Mutating a minibinder against a MarR-type protein

The starting design is an 86-residue minibinder with three helices, and modeling finds no reliable way to seat it on its target, an HTH marR-type domain-containing protein. All structures here are computed rather than measured, so every effect on binding is a prediction.

Target sequence: MPTPEAAAIAAELRTAMSKLTRRVKHEDRIPLGQVAVLGALDRDGAMTTSELAADQRVRPQSMARAVGLLMEQNLVTRRAHPTDGRKSLVELSDAGRAALDAERGRRVGWLAQAIEDELTDRERTLLAESAALLERLATR

Starting binder sequence: DEDEDEISIDARIENAVREVLDSAPEASGAVLVLLVLIEFLGLVGNYAEEISGDEEAELSDEAEEELFRRFMRAYRRLLRRRRRRR

1. Problem: Relative to the starting design, would the binder mutations Glu14Asp, Ala24His, Val33His and Glu39Trp be expected to raise or lower binding? Solution: Lower it, most likely. Helix 2 gains bulky rings at positions 33 and 39, but neither design docks convincingly, so no contact explains the decline. The start remains the working design.

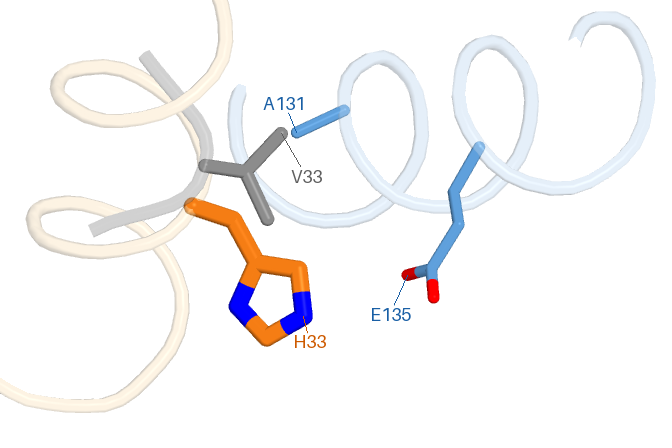
Binder Val33His near target Ala131 and Glu135, with the old side chain gray, the new one orange and target residues blue. These views use one predicted model apiece and draw its polar contacts as dashes; the description keeps to bonds found in a majority of the models.

2. Problem: In which direction do Asn15Gln, Ser23Glu, Val33Ser and Glu64Pro push predicted binding? Solution: Downward, and they are dropped. Proline may disrupt helix 3, and serine removes hydrophobic surface from helix 2, though the binder's placement remains uncertain.

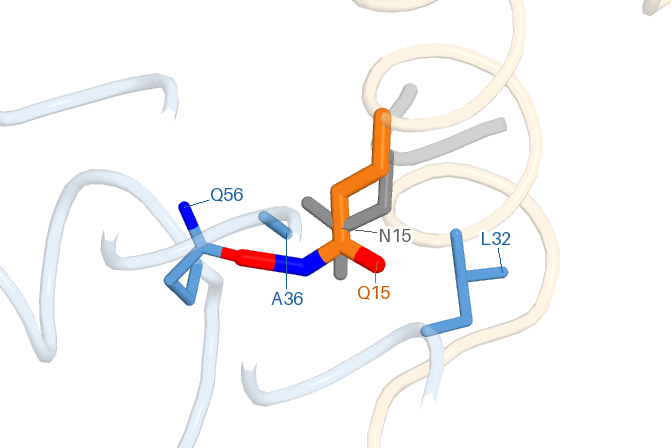
Binder Asn15Gln near target Leu32, Ala36 and Gln56.

3. Problem: For the design with Ala11Trp, Glu14Trp, Glu64Gln and Arg85Tyr, what is the direction of any change in binding? Solution: No clear change is predicted. Adding large aromatic side chains to helices 1 and 3 does not settle the binder onto the target, and the working design stands.

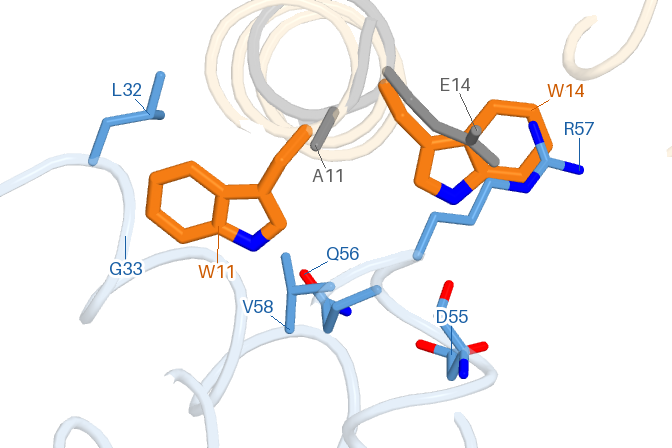
Binder Ala11Trp and Glu14Trp near target Leu32, Gln56 and Arg57.

4. Problem: Would Asp5Ser, Arg18Met, Ser23Gln and Val33Ser be a step backward? Solution: Yes, predicted binding worsens, and they are set aside. Val33Ser again accompanies a decline, but with other mutations present and no dependable docking, it cannot be singled out.

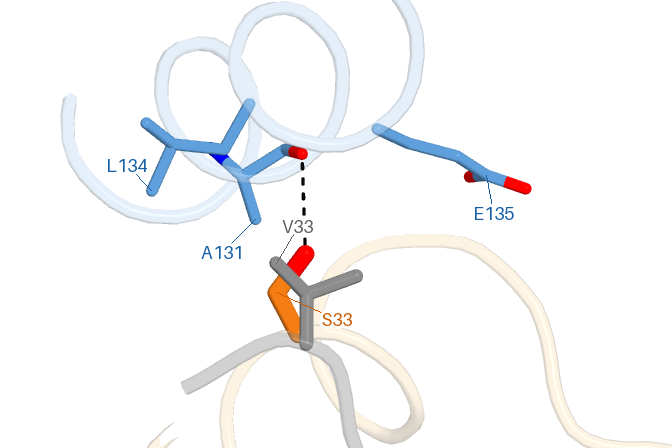
Binder Val33Ser near target Ala131, Leu134 and Glu135.

5. Problem: Should I expect Asp5Glu, Arg18Tyr, Glu39Arg and Leu41Phe to boost binding? Solution: No, expect about the same. New aromatic rings and a charge reversal on helix 2 still leave the binder without a defined site. None is kept.

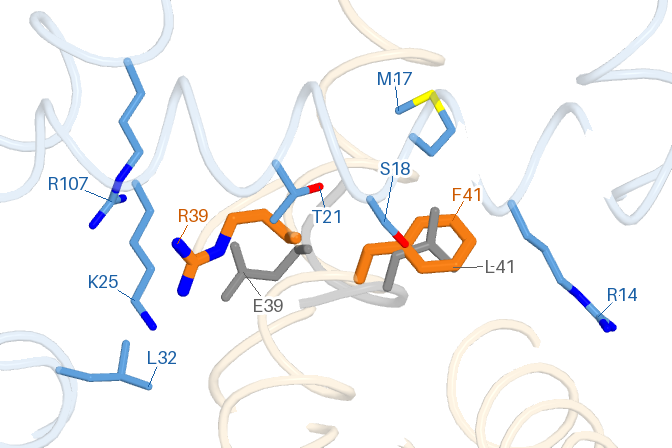
Binder Leu41Phe and Glu39Arg near target Met17, Thr21, Lys25 and Arg107.

6. Problem: Would Asp5Gly, Val31Asn, Ile38Glu and Glu39Asn be expected to raise or lower binding? Solution: Lower it, most likely, so the working design stays. Making positions 31 and 38 polar plausibly spoils a hydrophobic face of helix 2, although there is no trustworthy complex to confirm this.

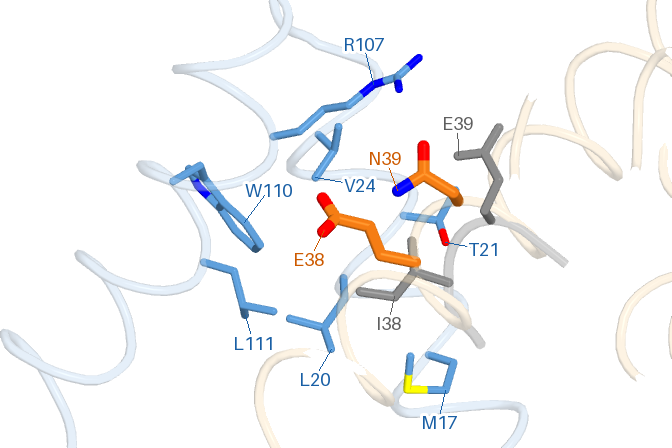
Binder Ile38Glu and Glu39Asn near target Leu20, Val24, Arg107 and Leu111.

7. Problem: In which direction does Arg77Leu push predicted binding? Solution: Upward, and this becomes the working design. The binder now takes a definite position on the target, yet Leu77, on helix 3, makes no lasting contact with it. The benefit may be indirect, perhaps through the binder's own fold.

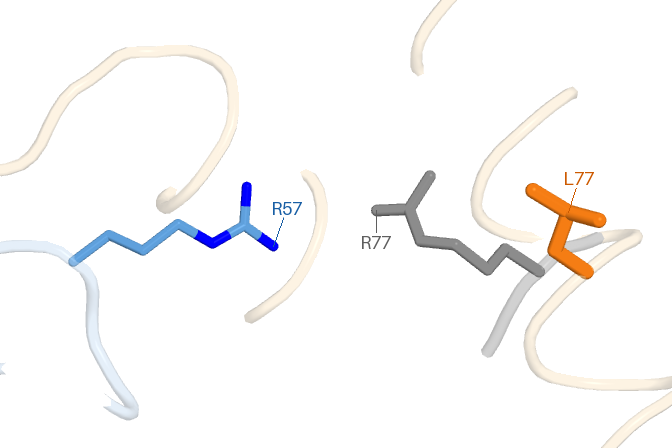
Binder Arg77Leu, with target Arg57 shown.

8. Problem: For the Glu19Asp design, which way does binding move, if at all? Solution: Downward: predicted binding deteriorates, and Glu19 stays. From helix 1, it rests against target Leu32 and Val35 and forms a salt bridge with target Arg104. With aspartate, the docking becomes uncertain. Aspartate keeps the charge but is one carbon shorter, which suggests that reach and packing matter here.

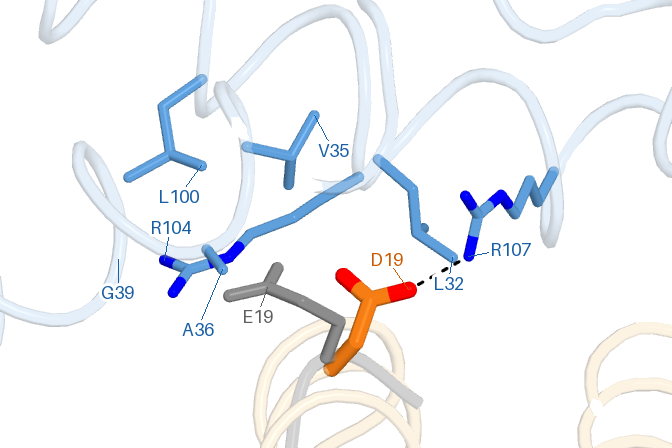
Binder Glu19Asp near target Leu32, Val35 and Arg104.

9. Problem: Would Asp5Glu, Glu19Ser, Val33Arg and Phe68Tyr be a step backward? Solution: Yes, predicted binding worsens greatly, and they are discarded. In the working design, loop residue Asp5 pairs with target Arg59 and Glu19 with target Arg104, while Val33 and Phe68 lie against target Ala131 and Ala138, respectively. The mutant has no clear placement. Shortening residue 19 or crowding a small alanine with arginine could each contribute.

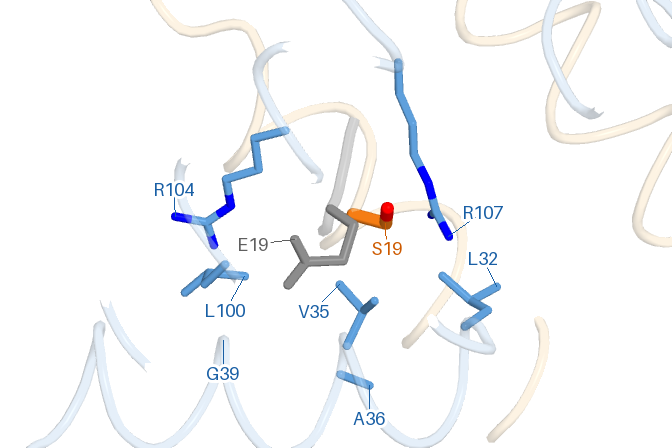
Binder Glu19Ser, overlaid on the earlier design's pose, near target Leu32, Val35 and Arg104.

10. Problem: Should I expect Arg18Tyr and Val31Phe to boost binding? Solution: Yes, a large boost is predicted, and both join the working design. On helix 1, Arg18 sits close to target Arg43, positive against positive, whereas Tyr18 lies against that arginine without the repulsion. On helix 2, Val31 only grazes target Ile115, whereas Phe31 nestles among target Val108, Leu111, Ala112 and Ile115. Binder Glu19 also gains a salt bridge to target Arg107 while leaving target Val35. Charge relief and fuller hydrophobic packing may both help, but their shares cannot be separated.

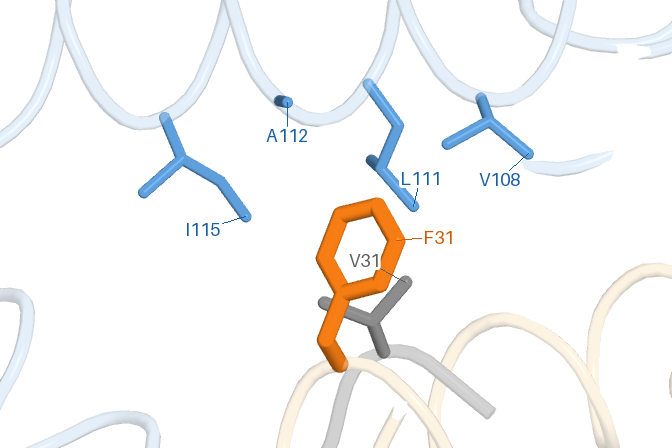
Binder Val31Phe near target Val108, Leu111, Ala112 and Ile115.

11. Problem: Would Arg76Gln be expected to raise or lower binding? Solution: Neither; it would likely leave binding unchanged, and it is not kept. Neither side chain at this helix 3 position steadily touches the target. Contacts gained elsewhere, including a salt bridge from binder Arg85 to target Asp44, bring no evident benefit.

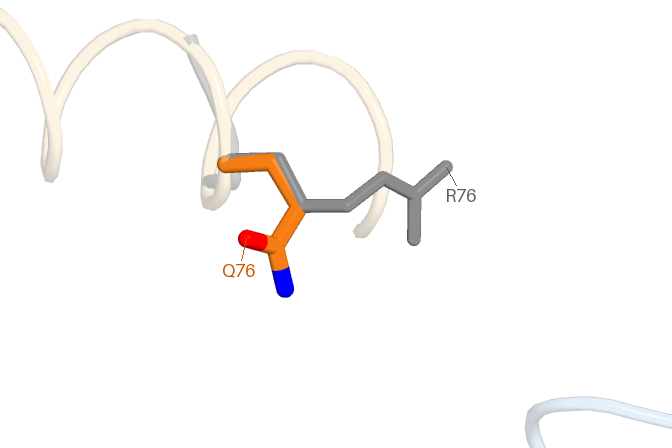
Binder Arg76Gln, with no target residue close enough to draw.

12. Problem: In which direction do Tyr18Trp, Asp22Ala, Ser23Trp and Val33Leu push predicted binding? Solution: Sharply downward, so the working design stands. Its Tyr18 meets target Arg43, its Asp22 forms salt bridges with target Arg43 and Arg104, and its Ser23 touches that same Arg104. Its Val33 lies against target Ala131 and Glu135. The mutant no longer docks reliably, perhaps because it removes the bridging acid while enlarging side chains already in contact.

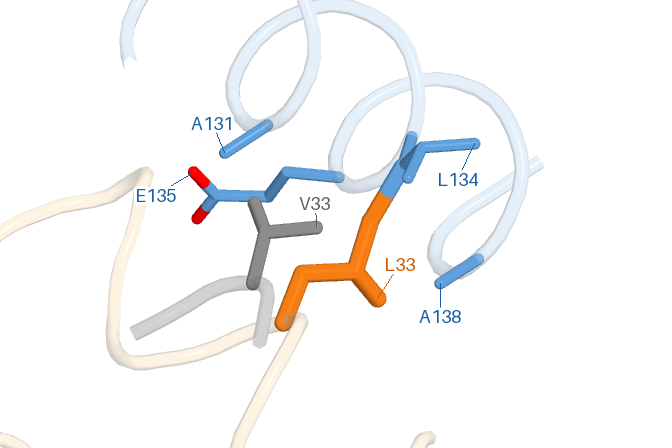
Binder Val33Leu near target Ala131, Leu134, Glu135 and Ala138.

13. Problem: For the design with Glu19Phe, Leu41Arg, Gly45Met and Arg85Leu, what is the direction of any change? Solution: Upward: predicted binding improves, and all are carried forward. Phe19 trades the salt bridge with target Arg107 for packing against target Val35, Glu103, Arg104 and Arg107, whose carbon-rich side chains can support a ring. On helix 2, Arg41 keeps leucine's contacts with target Met17 and Thr21 and adds a hydrogen bond to target Ser18, despite nearing the target's positive Arg14. Met45 reaches target Thr21 and Arg22, where glycine has no steady contact. Leu85 gives up a faint touch on target Arg43 and Asp44. Meanwhile, target Lys25 swaps a salt bridge with binder Glu39 for a hydrogen bond with binder Asn46. Broader packing may explain the gain, but no mutation earns the credit alone.

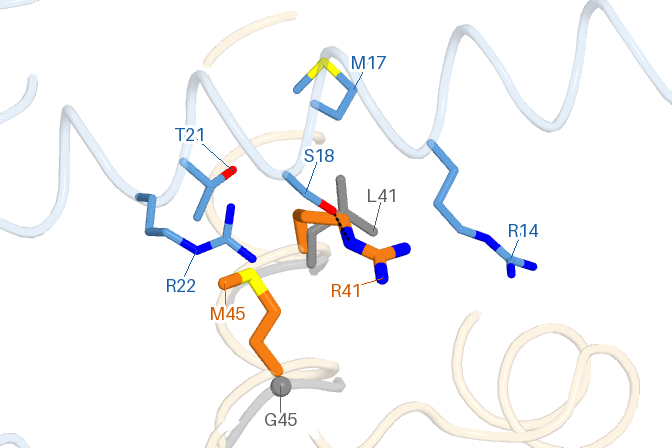
Binder Leu41Arg and Gly45Met near target Arg14, Met17, Ser18, Thr21 and Arg22.

14. Problem: Would Tyr18Gln and Ile38Val be a step backward? Solution: Yes, predicted binding worsens, and neither is kept. Gln18 still touches target Arg43 but lacks tyrosine's flat ring. On helix 2, Val38 retains target Leu20, Thr21 and Val24 and adds a backbone hydrogen bond to that threonine, but loses isoleucine's contact with target Leu111. Binder Asn46 also loses its bond to target Lys25. Thinner packing at either mutated site could be responsible.

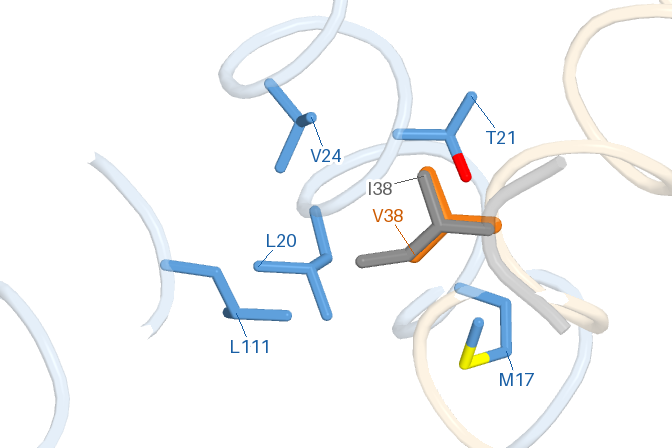
Binder Ile38Val near target Leu20, Thr21, Val24 and Leu111.

15. Problem: Should I expect Ser23Tyr, Glu39Gln, Met45Tyr and Arg76Asp to boost binding? Solution: No, expect a steep decline, so they are dropped. In the working design, Ser23 touches target Arg104, Glu39 pairs with target Arg107, Met45 covers target Thr21 and Arg22, and Arg76 has no stable target partner. The mutant cannot be placed with confidence. Crowding by the tyrosines and loss of the salt bridge are plausible causes.

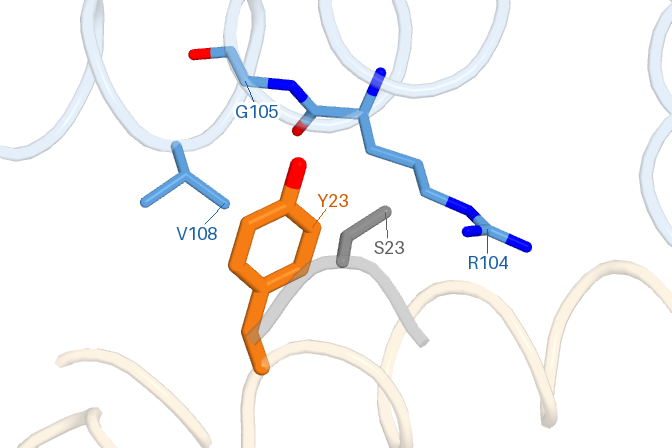
Binder Ser23Tyr, overlaid on the earlier design's pose, near target Arg104, Gly105 and Val108.

16. Problem: Would Tyr18Arg, Phe19Glu, Phe31Val and Leu43Phe be expected to raise or lower binding? Solution: Lower it greatly, most likely, so the working design holds. The mutant loses its defined seat, along with the rings that meet target Arg43, the surface around target Arg104 and the patch around target Leu111. Binder Leu43 has no steady target contact, so the lost rings are likelier causes, though an effect of Phe43 cannot be excluded.

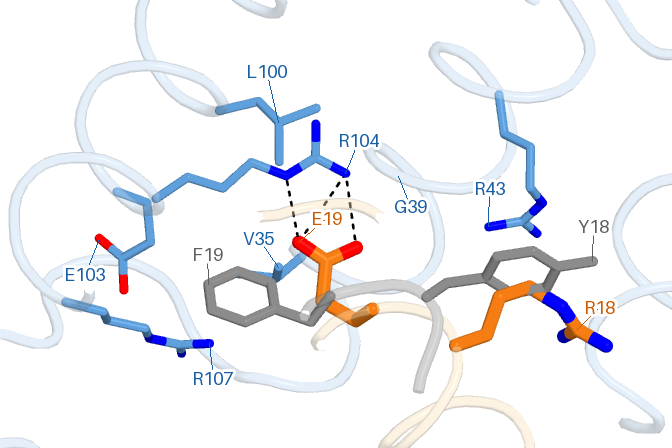
Binder Phe19Glu and Tyr18Arg near target Val35, Arg43, Arg104 and Arg107.

17. Problem: In which direction do Phe19Glu and Phe31Val alone push predicted binding? Solution: Far downward, and both phenylalanines stay. The binder still docks, but Glu19 offers only a salt bridge to target Arg107 in place of broad packing, and Val31 merely brushes target Leu111 and Ile115. Binder Ala30 and Leu35 lose touch with target Ala128 and Val108, respectively, and binder Arg41 loses its hydrogen bond to target Ser18. As a pair, the rings appear to anchor the wider interface.

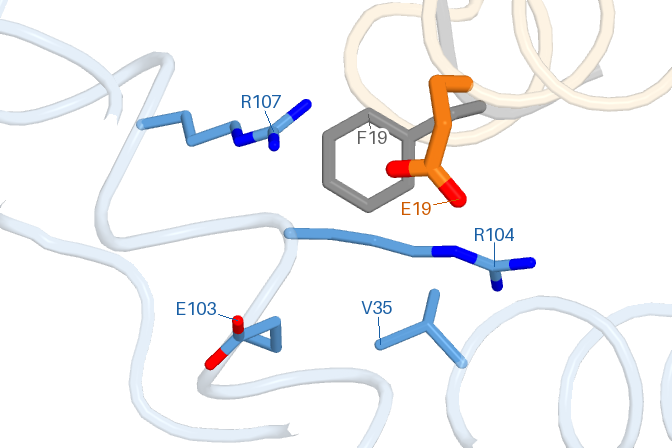
Binder Phe19Glu near target Val35, Glu103, Arg104 and Arg107.

The best overall is design 13, predicted to bind far better than the start, with a confidently modeled interface. It carries Arg18Tyr, Glu19Phe, Val31Phe, Leu41Arg, Gly45Met, Arg77Leu and Arg85Leu.

Final binder sequence: DEDEDEISIDARIENAVYFVLDSAPEASGAFLVLLVLIEFRGLVMNYAEEISGDEEAELSDEAEEELFRRFMRAYRLLLRRRRRLR

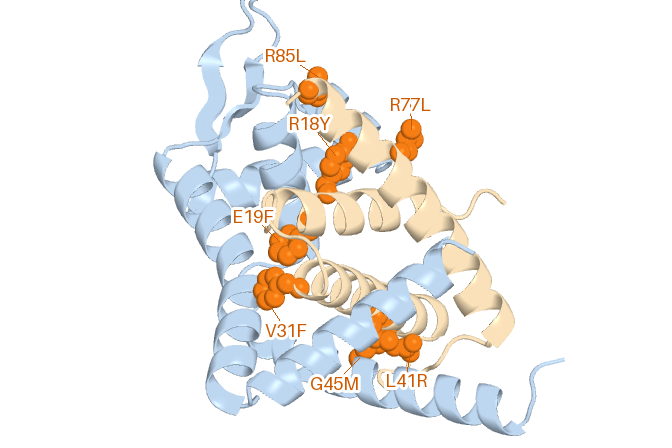
The whole final complex, with the target pale blue, the binder pale orange and side chains that differ from the start as orange spheres.

What does this target want from a binder? The predictions favor generous hydrophobic packing along binder helix 2: phenylalanine at 31 for the patch around target Leu111 and Ile115, isoleucine at 38 to span target Leu20 and Leu111, and long side chains at 41 and 45 beside target Thr21. On helix 1, they favor aromatic rings at 18 and 19 against the target's arginines. Acids at binder positions 22 and 39 supply salt bridges to the same arginine-rich surface, and leucine at 77 seems to help indirectly.

The predictions disfavor shrinking binder residues 19, 31 or 38, placing a positive charge at 18, removing the acids at 22 or 39, adding bulk at 23, and replacing Val33. Most of these cautions come from combined mutations, so each is less certain on its own.